An acidic residue sets the tone for this binding site. It is a glutamate on a strand near the start of the target, and the second complementarity-determining loop of the binder gathers around it. The target is a blue (type 1) copper domain-containing protein from Sphingomonadales, a family best known for carrying electrons by means of a bound copper ion. The binder is a nanobody, a single antibody domain of 117 residues.

Every structure and outcome below is computed: the effects come from an interface score given by a structure prediction model, and no experiment has confirmed them.

Target sequence: MADAQVVEVELSNFDFTPSTIRLDADKAYALHIVNTASGGHDFTAPEFFAASRVAPEDVASVRDGQVELGGGQTATIHLVPSAGTFSLICTHTGHALLGMKGTIVVS

Starting nanobody: QVQLVESGGGLVQAGGSLRLSCAASGITVSEVEMAWYRQDPGKQRALVARISIAGFIAYDDSVKGRFTISRDNAKNTVHLQMNSLKPEDTAVYYCNAYVIRTSRQYWGQGTQVTVSS

Folding the sequences together gives this model.
Amino acid sequence: MADAQVVEVELSNFDFTPSTIRLDADKAYALHIVNTASGGHDFTAPEFFAASRVAPEDVASVRDGQVELGGGQTATIHLVPSAGTFSLICTHTGHALLGMKGTIVVS
Amino acid sequence: QVQLVESGGGLVQAGGSLRLSCAASGITVSEVEMAWYRQDPGKQRALVARISIAGFIAYDDSVKGRFTISRDNAKNTVHLQMNSLKPEDTAVYYCNAYVIRTSRQYWGQGTQVTVSS
Repeated sequence: MADAQVVEVELSNFDFTPSTIRLDADKAYALHIVNTASGGHDFTAPEFFAASRVAPEDVASVRDGQVELGGGQTATIHLVPSAGTFSLICTHTGHALLGMKGTIVVS
Repeated sequence: QVQLVESGGGLVQAGGSLRLSCAASGITVSEVEMAWYRQDPGKQRALVARISIAGFIAYDDSVKGRFTISRDNAKNTVHLQMNSLKPEDTAVYYCNAYVIRTSRQYWGQGTQVTVSS
């Protein structure tokens, strides 16, 4: 996936930016997830990751459809997504209720 | 060949300011993630500030409100403006470039910052 298109997503208190992530199906991406907050957040989208071909070197970073990041940390997940509309949330207690949720649209 | 060259370090009194610069060649600073790290003797390098390709910025809590990372795309340079310096800010500061597509990192040689009380 050396020629993958980079897509960046910010985790903050208490948002995903952008909140709707739009990807093309069957195209290679480098999903770069950036936690700009000092506290922990996660990028949880189990149906999205299950429907994606995740590069073998990045599989360990996606535990149970979740990428967990401590404050200031980043992760890069190389993947090829399949078409669909998928939920995205942060599972840290109360964060989704505060608005930390989004949608991944692959078309 | 990627090269990162830091400058702007030195000796400064507490409460003073320094501006670090990182001149890049062989990469374009707007196309990679750029960061400043610090290293204390006997410790691993620790993140100070990071700016992503889209401009998302993260700071270590100890420097928030005092340090500002910025990118000058025309000069292919990244800066760290260091205000209200404290003796605890004394360290070697390193410029880092992370090429997201390939997951490759590049480091400068570092610049010493010394803050006297």

Residues are counted straight along each chain as shown, not by an antibody numbering scheme. The glutamate is the target's Glu8. In the starting model, the binder's Ser52 hydrogen-bonds to it through its side chain, Ile53 and Ala54 do so through their backbones, and Phe56 packs against it along with the target's Glu10 and Thr17. The binder's Glu33, in the first loop, sits close to Glu8 despite sharing its negative charge, and also hydrogen-bonds to the target's His32.

The third loop covers a greasier patch. There the binder's Ile100 rests on the target's Val6, His32 and Thr76, while Tyr98 packs on His32 and hydrogen-bonds to Thr76. At the far edge, the binder's Arg50 and Ala58 meet a loop and strand around the target's Thr36, Gly72 and Thr74.

Each candidate below was built on the best design so far, which at first is the starting nanobody.

## Candidate 1: Ile100His

Judged against the best design so far, Ile100His was predicted to confer much weaker binding to the target. Ile100, in the third loop, had packed on the target's Val6, His32 and Thr76. With histidine there, the model no longer settled on a clear interface. A likely reason is polarity: histidine is a poorer partner than isoleucine for a greasy residue such as Val6. The starting design stayed in place.

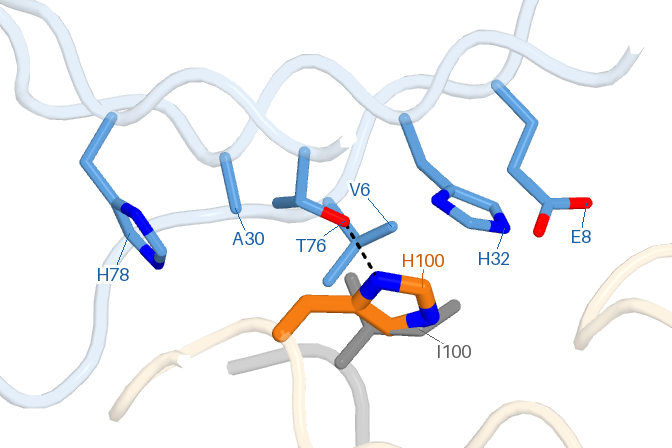
Close-up of Ile100His, with the old side chain in gray, the new one in orange and target residues, including Val6, His32 and Thr76, in blue. The close-ups each come from a single predicted structure, whose polar contacts are dashed; the description keeps to bonds found in a majority of the models.

## Candidate 2: Arg50Ser

Predicted binding strength for the Arg50Ser variant was higher than for the best design so far. Arg50, in the second loop, had hydrogen-bonded to the backbone of the target's Gly72 and packed on Thr74; Ser50 made only slight contact with Thr74. Elsewhere, Phe56 gained the target's Val34, Ala58 gained Gly72 and Arg101 gained Ala4. Perhaps the smaller side chain let its neighbors settle closer. This substitution was carried forward.

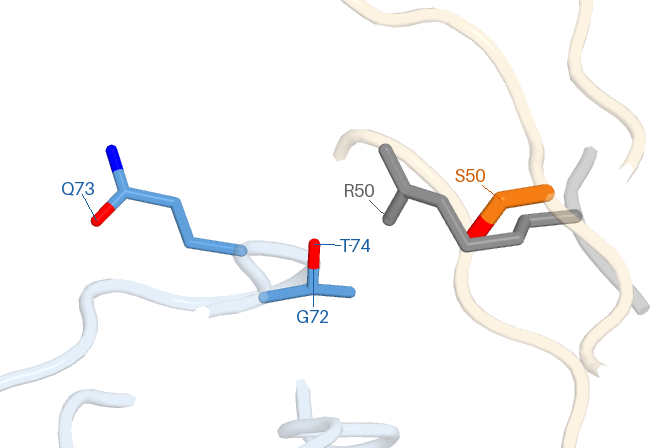
Close-up of Arg50Ser beside the target's Gly72, Gln73 and Thr74.

## Candidate 3: Ile57Thr

Carrying Ile57Thr, the modelled complex appeared far less stable than the best design so far. Ile57, in the second loop, had only grazed the target's Thr36, and the threonine version gave no dependable interface to examine. So small a contact doesn't account for so large a predicted loss. Threonine is more polar than isoleucine, which may matter within the binder itself, but the contacts can't show that. Ile57 was kept.

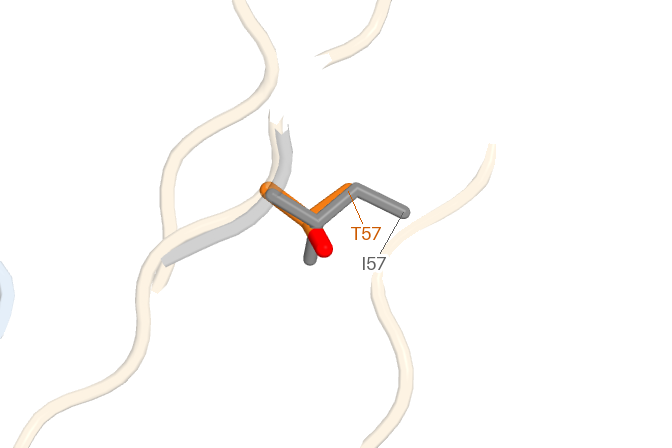
Close-up of Ile57Thr, where no target residue lies close enough to be drawn.

## Candidate 4: Ser103Val

For Ser103Val, the predicted change in binding was a large decrease. Ser103, in the third loop, had touched the target's His78 only lightly. Valine is bulkier and lacks serine's hydroxyl group, and the model found no well-defined arrangement for it. Either difference could be to blame, and the slight original contact doesn't say which. The best design so far, with Arg50Ser, was unchanged.

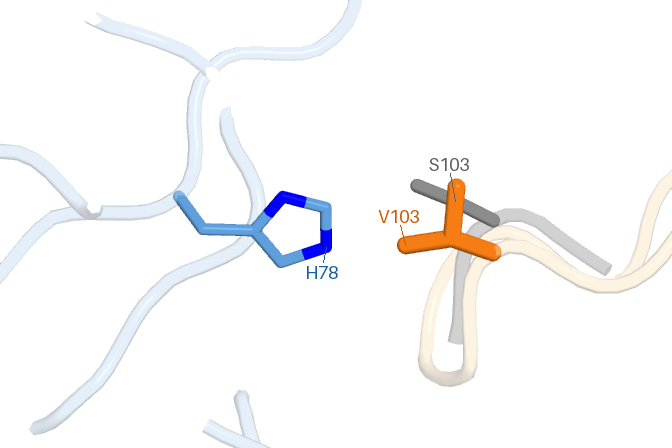
Close-up of Ser103Val near the target's His78.

## Candidate 5: Ala54Pro

The Ala54Pro variant probably binds the target much worse, according to the prediction. Ala54 sits in the second loop, where its backbone had hydrogen-bonded to the target's Glu8. No trustworthy contacts could be read for the proline version. Because proline stiffens the backbone, it may have disturbed the very part of the residue that was doing the work. Alanine remained at this position.

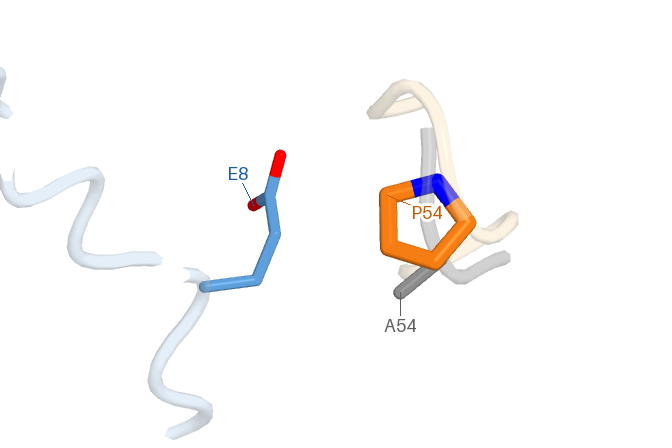
Close-up of Ala54Pro and the target's Glu8.

## Candidate 6: Ser103Thr

Judged against the best design so far, Ser103Thr was predicted to confer diminished binding to the target. The third-loop position, lightly touching the target's His78, was the same one that had been given valine. Threonine keeps the hydroxyl group, yet the model still couldn't place the interface firmly. Since both replacements are larger than serine, limited room is a reasonable guess. The serine stayed.

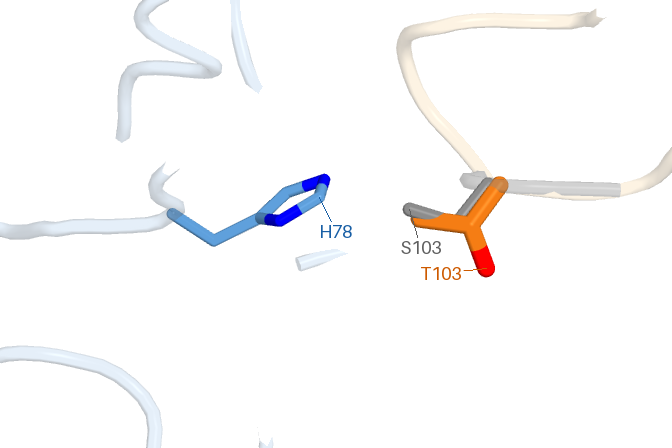
Close-up of Ser103Thr, with the target's His78 drawn.

## Candidate 7: Glu33Lys

Predicted binding strength for the Glu33Lys variant was far lower than for the best design so far. On charge alone, the substitution looks attractive, since it puts a positive side chain near the target's Glu8 in place of a negative one. But Glu33 had also hydrogen-bonded to the target's His32 and packed on it. Losing that partnership may have cost more than the charge swap offered, though the lysine model was too uncertain to confirm it. Glu33 was retained.

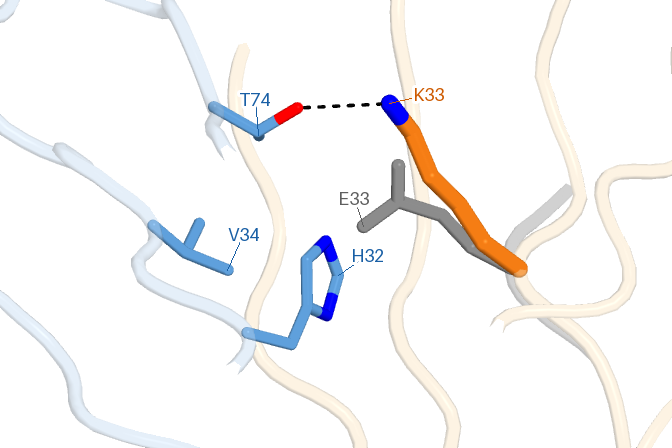
Close-up of Glu33Lys, with the target's His32, Val34 and Thr74.

## Candidate 8: Ser103Arg

Carrying Ser103Arg, the complex was predicted to be far less stable than the best design so far. Here the small serine beside the target's His78 gave way to a long, positively charged side chain, and no reliable set of contacts emerged. Size again offers an explanation that fits valine, threonine and arginine alike, although arginine's charge may have added to the problem. The design went forward with Ser103.

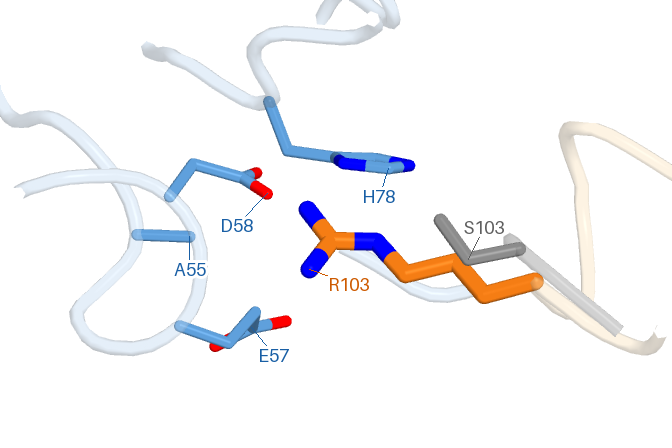
Ser103Arg laid onto the earlier design's pose, near the target's Ala55, Glu57, Asp58 and His78.

## Candidate 9: Phe56Leu

For Phe56Leu, the predicted change in binding was a decrease. In the best design so far, Phe56 of the second loop packed on the target's Glu8, Val9, Glu10 and Val34. Leucine is also greasy, but it is smaller and has no aromatic ring, and its interface couldn't be modelled with any certainty. The ring's broad surface was probably useful across such a mixed set of neighbors. Phenylalanine was kept.

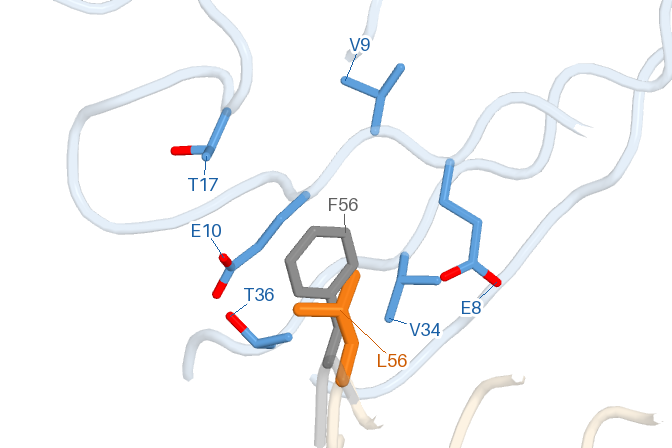
Close-up of Phe56Leu among the target's Glu8, Val9, Glu10, Thr17, Val34 and Thr36.

## Candidate 10: Phe56Asn

The Phe56Asn variant probably binds the target much worse, in the model's estimate. This substitution removed the ring from the same second-loop position and put a small polar side chain in its place. The old packing on the target's Glu8, Val9, Glu10 and Val34 had no readable replacement. Asparagine lacks both the ring and the greasy character that leucine had at least preserved, which may be why the predicted loss was larger this time. Phe56 remained.

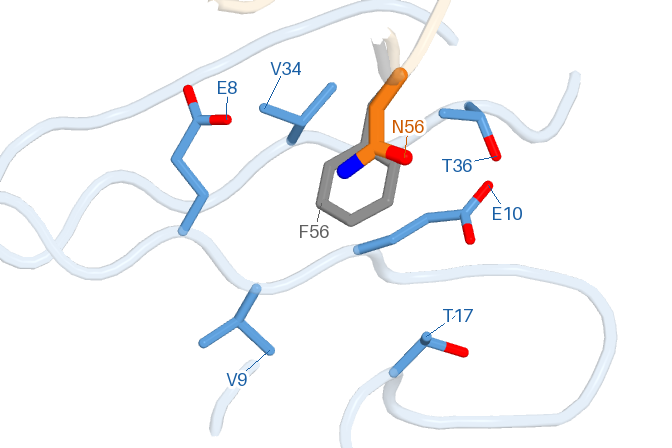
Phe56Asn laid onto the earlier design's pose, with target residues including Glu8, Val9, Glu10 and Val34.

## Candidate 11: Ala54Tyr

Judged against the best design so far, Ala54Tyr was predicted to confer weaker binding to the target. The contacts alone would suggest otherwise. Tyr54 kept the backbone hydrogen bond to the target's Glu8 and added packing against it, while the binder's Phe56 gained the target's Thr17. Nothing in that list explains the result; the tyrosine's bulk may carry a cost that the contacts don't reveal. Ala54 stayed.

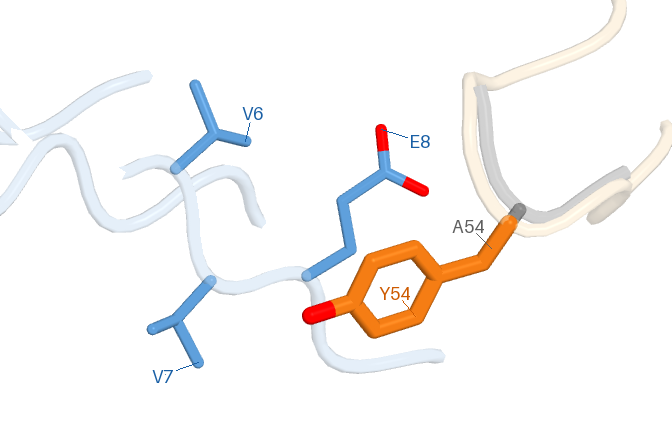
Close-up of Ala54Tyr beside the target's Val6, Val7 and Glu8.

## Candidate 12: Arg101Pro

Predicted binding strength for the Arg101Pro variant was higher than for the best design so far. Arg101, in the third loop, had packed on the target's Ala2 and Ala4, with a backbone hydrogen bond to His78. Pro101 kept that bond but packed on Val6 instead. A compact, nonpolar side chain plausibly suits Val6 better than a long charged one. Arg101Pro joined Arg50Ser in the best design so far.

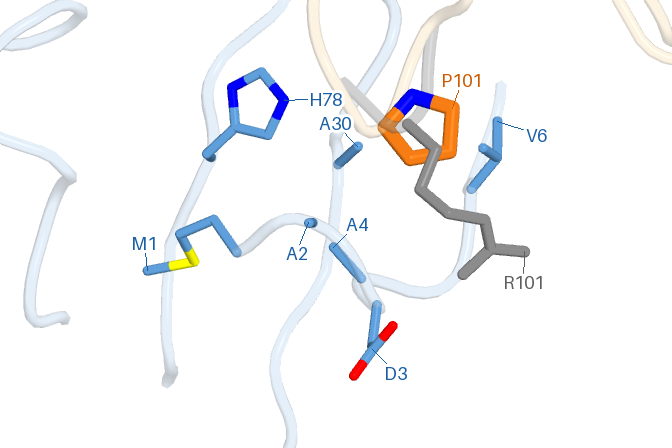
Close-up of Arg101Pro, with target residues including Ala2, Ala4, Val6 and His78.

## Candidate 13: Ser103His

Carrying Ser103His, the modelled complex appeared much less stable than the best design so far. The serine's light touch on the target's His78 was replaced by a second histidine facing the first, with no clear pose to interpret. Like the other side chains tried here, histidine is larger than serine, so crowding remains the simplest inference. The serine was left in place.

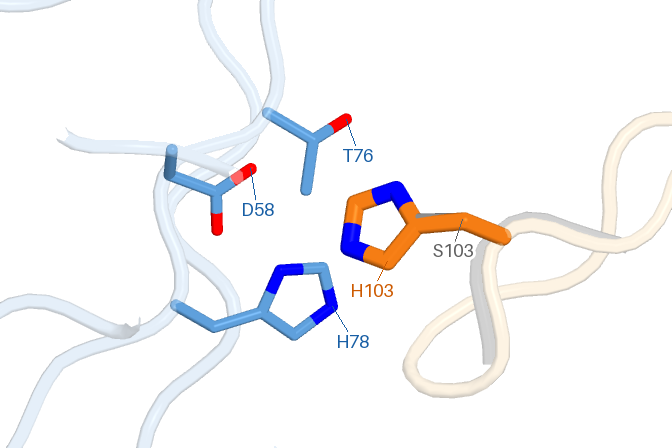
Ser103His laid onto the earlier design's pose, near the target's Asp58, Thr76 and His78.

## Candidate 14: Glu33Gly

For Glu33Gly, the predicted change in binding was a large decrease. Glycine removed the negative charge close to the target's Glu8, but it also removed the side chain that hydrogen-bonded to His32 and packed on it. The model gave no secure interface in return. Lysine and glycine have little in common except that neither can reproduce glutamate's link to His32, which makes that link the likelier reason. Glu33 stayed.

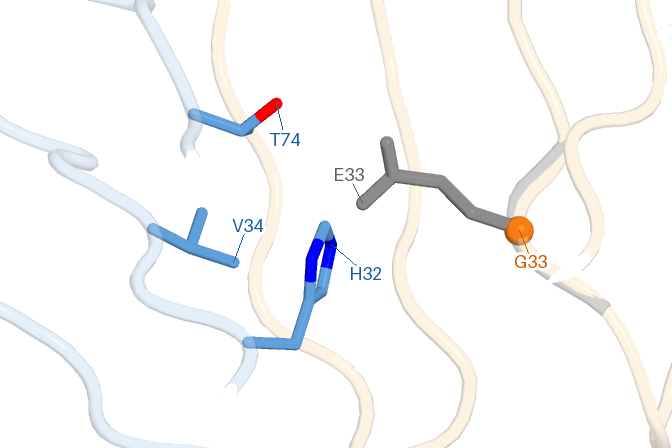
Glu33Gly laid onto the earlier design's pose, with the target's His32, Val34 and Thr74.

## Candidate 15: Ser52Thr

The Ser52Thr variant probably binds the target much worse, by the model's reckoning. Ser52, in the second loop, had hydrogen-bonded to the target's Glu8. Thr52 kept that bond and added packing on Glu8 and Val34, while the binder's Phe56 lost its own contact with Val34. The slightly larger side chain may have intruded on its neighbor's place, though that seems a modest cause for so large an effect. Serine was retained.

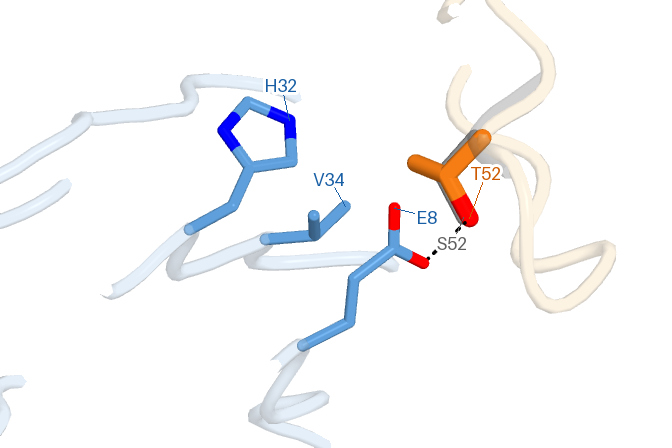
Close-up of Ser52Thr with the target's Glu8, His32 and Val34.

## Candidate 16: Ala58Tyr

Judged against the best design so far, Ala58Tyr was predicted to confer improved binding to the target. Ala58, at the end of the second loop, had packed only on the target's Gly72; Tyr58 packed on Thr36, Gly71 and Gly72. The binder's Leu47 also gained Gly72, Ile53 gained packing on Glu8, and Phe56 exchanged Val34 for Thr17. Ile100 lost a backbone hydrogen bond to His78. The larger aromatic surface probably more than made up for that. This substitution was carried forward.

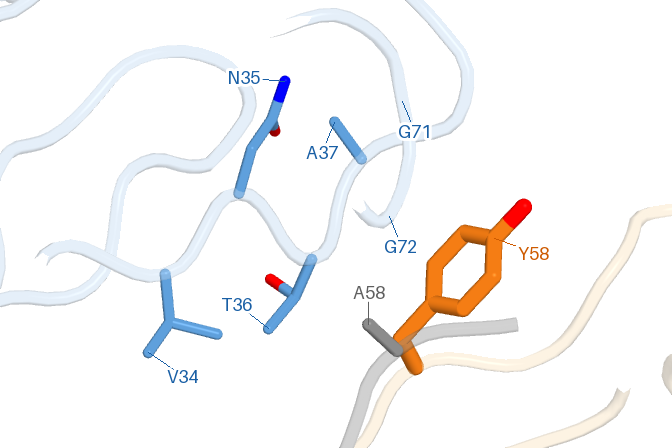
Close-up of Ala58Tyr with target residues including Thr36, Gly71 and Gly72.

## Candidate 17: Pro101His

Predicted binding strength for the Pro101His variant was far lower than for the best design so far. His101 preserved the backbone hydrogen bond to the target's His78 but gave up the packing on Val6. That points to the nonpolar side chain as the useful part of Pro101, since the backbone bond alone didn't sustain the prediction. Proline stayed.

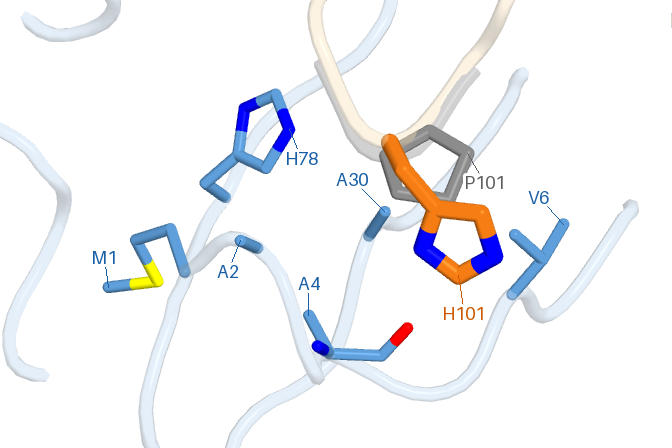
Close-up of Pro101His, with target residues including Ala2, Ala4, Val6 and His78.

## Candidate 18: Ile53Thr

Carrying Ile53Thr, the complex was predicted to be much less stable than the best design so far. Ile53, in the second loop, had a backbone hydrogen bond to the target's Glu8 and packed on it. Thr53 kept the backbone bond and traded the packing for a further hydrogen bond to Glu8. The extra bond evidently didn't compensate in the model, perhaps because isoleucine's greasy bulk was lost. Ile53 was kept.

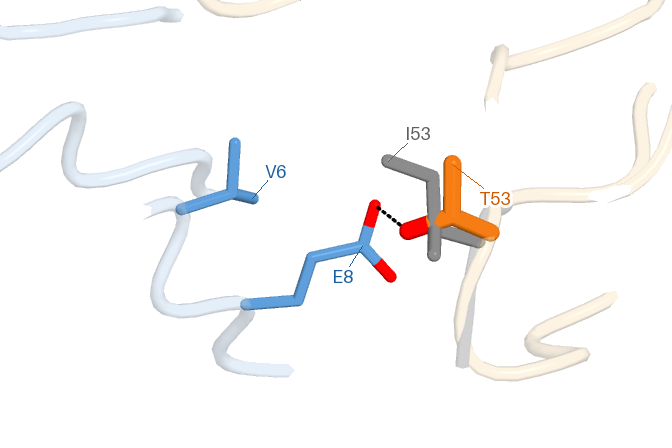
Close-up of Ile53Thr beside the target's Val6 and Glu8.

## Candidate 19: Ile100His

For Ile100His, now tested alongside the three accepted substitutions, the predicted change in binding was again a large decrease. Ile100 had been packing on the target's Val6 and His32, and histidine once more left the interface unresolved. The altered surroundings didn't rescue it, which fits the idea that a polar side chain is poorly matched to this patch. Ile100 remained.

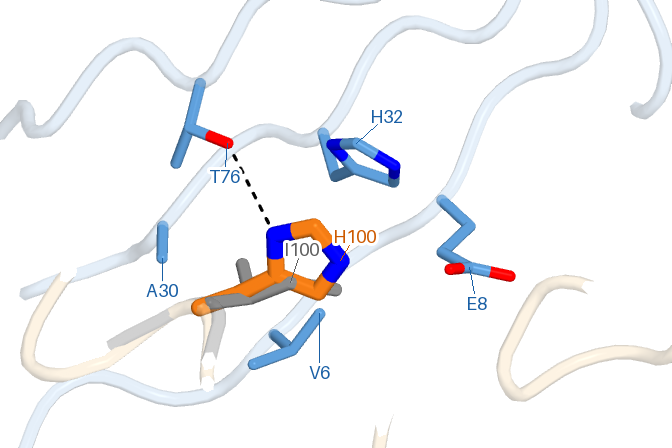
Close-up of Ile100His with the target's Val6, Glu8, Ala30, His32 and Thr76.

## The final design

The best design overall carries Arg50Ser, Arg101Pro and Ala58Tyr, and its predicted binding is far better than that of the starting nanobody.

Final nanobody: QVQLVESGGGLVQAGGSLRLSCAASGITVSEVEMAWYRQDPGKQRALVASISIAGFIYYDDSVKGRFTISRDNAKNTVHLQMNSLKPEDTAVYYCNAYVIPTSRQYWGQGTQVTVSS

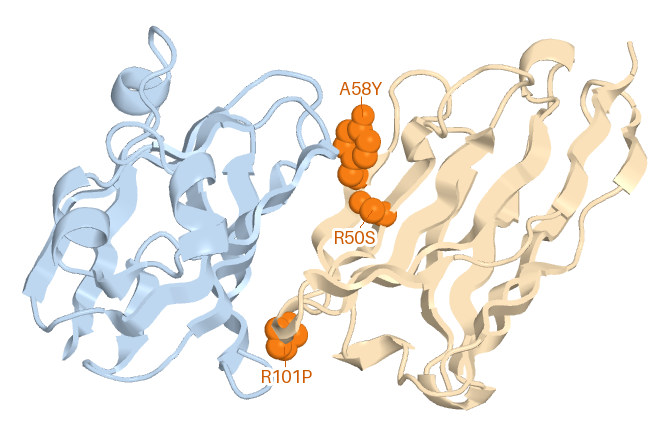
The whole final complex, with the target in pale blue, the binder in pale orange and the side chains that differ from the start as orange spheres.

## What this target wants from a binder

The predictions favor a second loop that wraps closely around the target's Glu8. Ser52 supplies a side-chain hydrogen bond, and Ile53 and Ala54 supply backbone ones, but hydrogen bonds aren't sufficient: threonine at 52 or 53 kept them and still fared much worse. Position 53 seems to want greasy bulk, position 52 the small serine, and position 54 the small alanine rather than proline or tyrosine. At 56, the aromatic ring of phenylalanine was favored over leucine and, more strongly, over asparagine.

Glu33 is a useful warning against designing by charge alone. It lies near another negative charge, yet both replacements were predicted to be much worse, probably because it also engages the target's His32.

Around the target's Val6, the third loop is best served by nonpolar side chains: isoleucine at 100 and proline at 101. Histidine did badly at both. Position 103 favored serine over four larger side chains, so bulk there is best avoided. Ile57 is also worth keeping, although its contacts don't say why.

At the edge formed by Thr36, Gly71 and Gly72 of the target, the predictions favor a broad aromatic side chain, tyrosine at 58, with a small serine at 50 nearby. Only one replacement was tried at each of these two positions, so other side chains might do as well or better.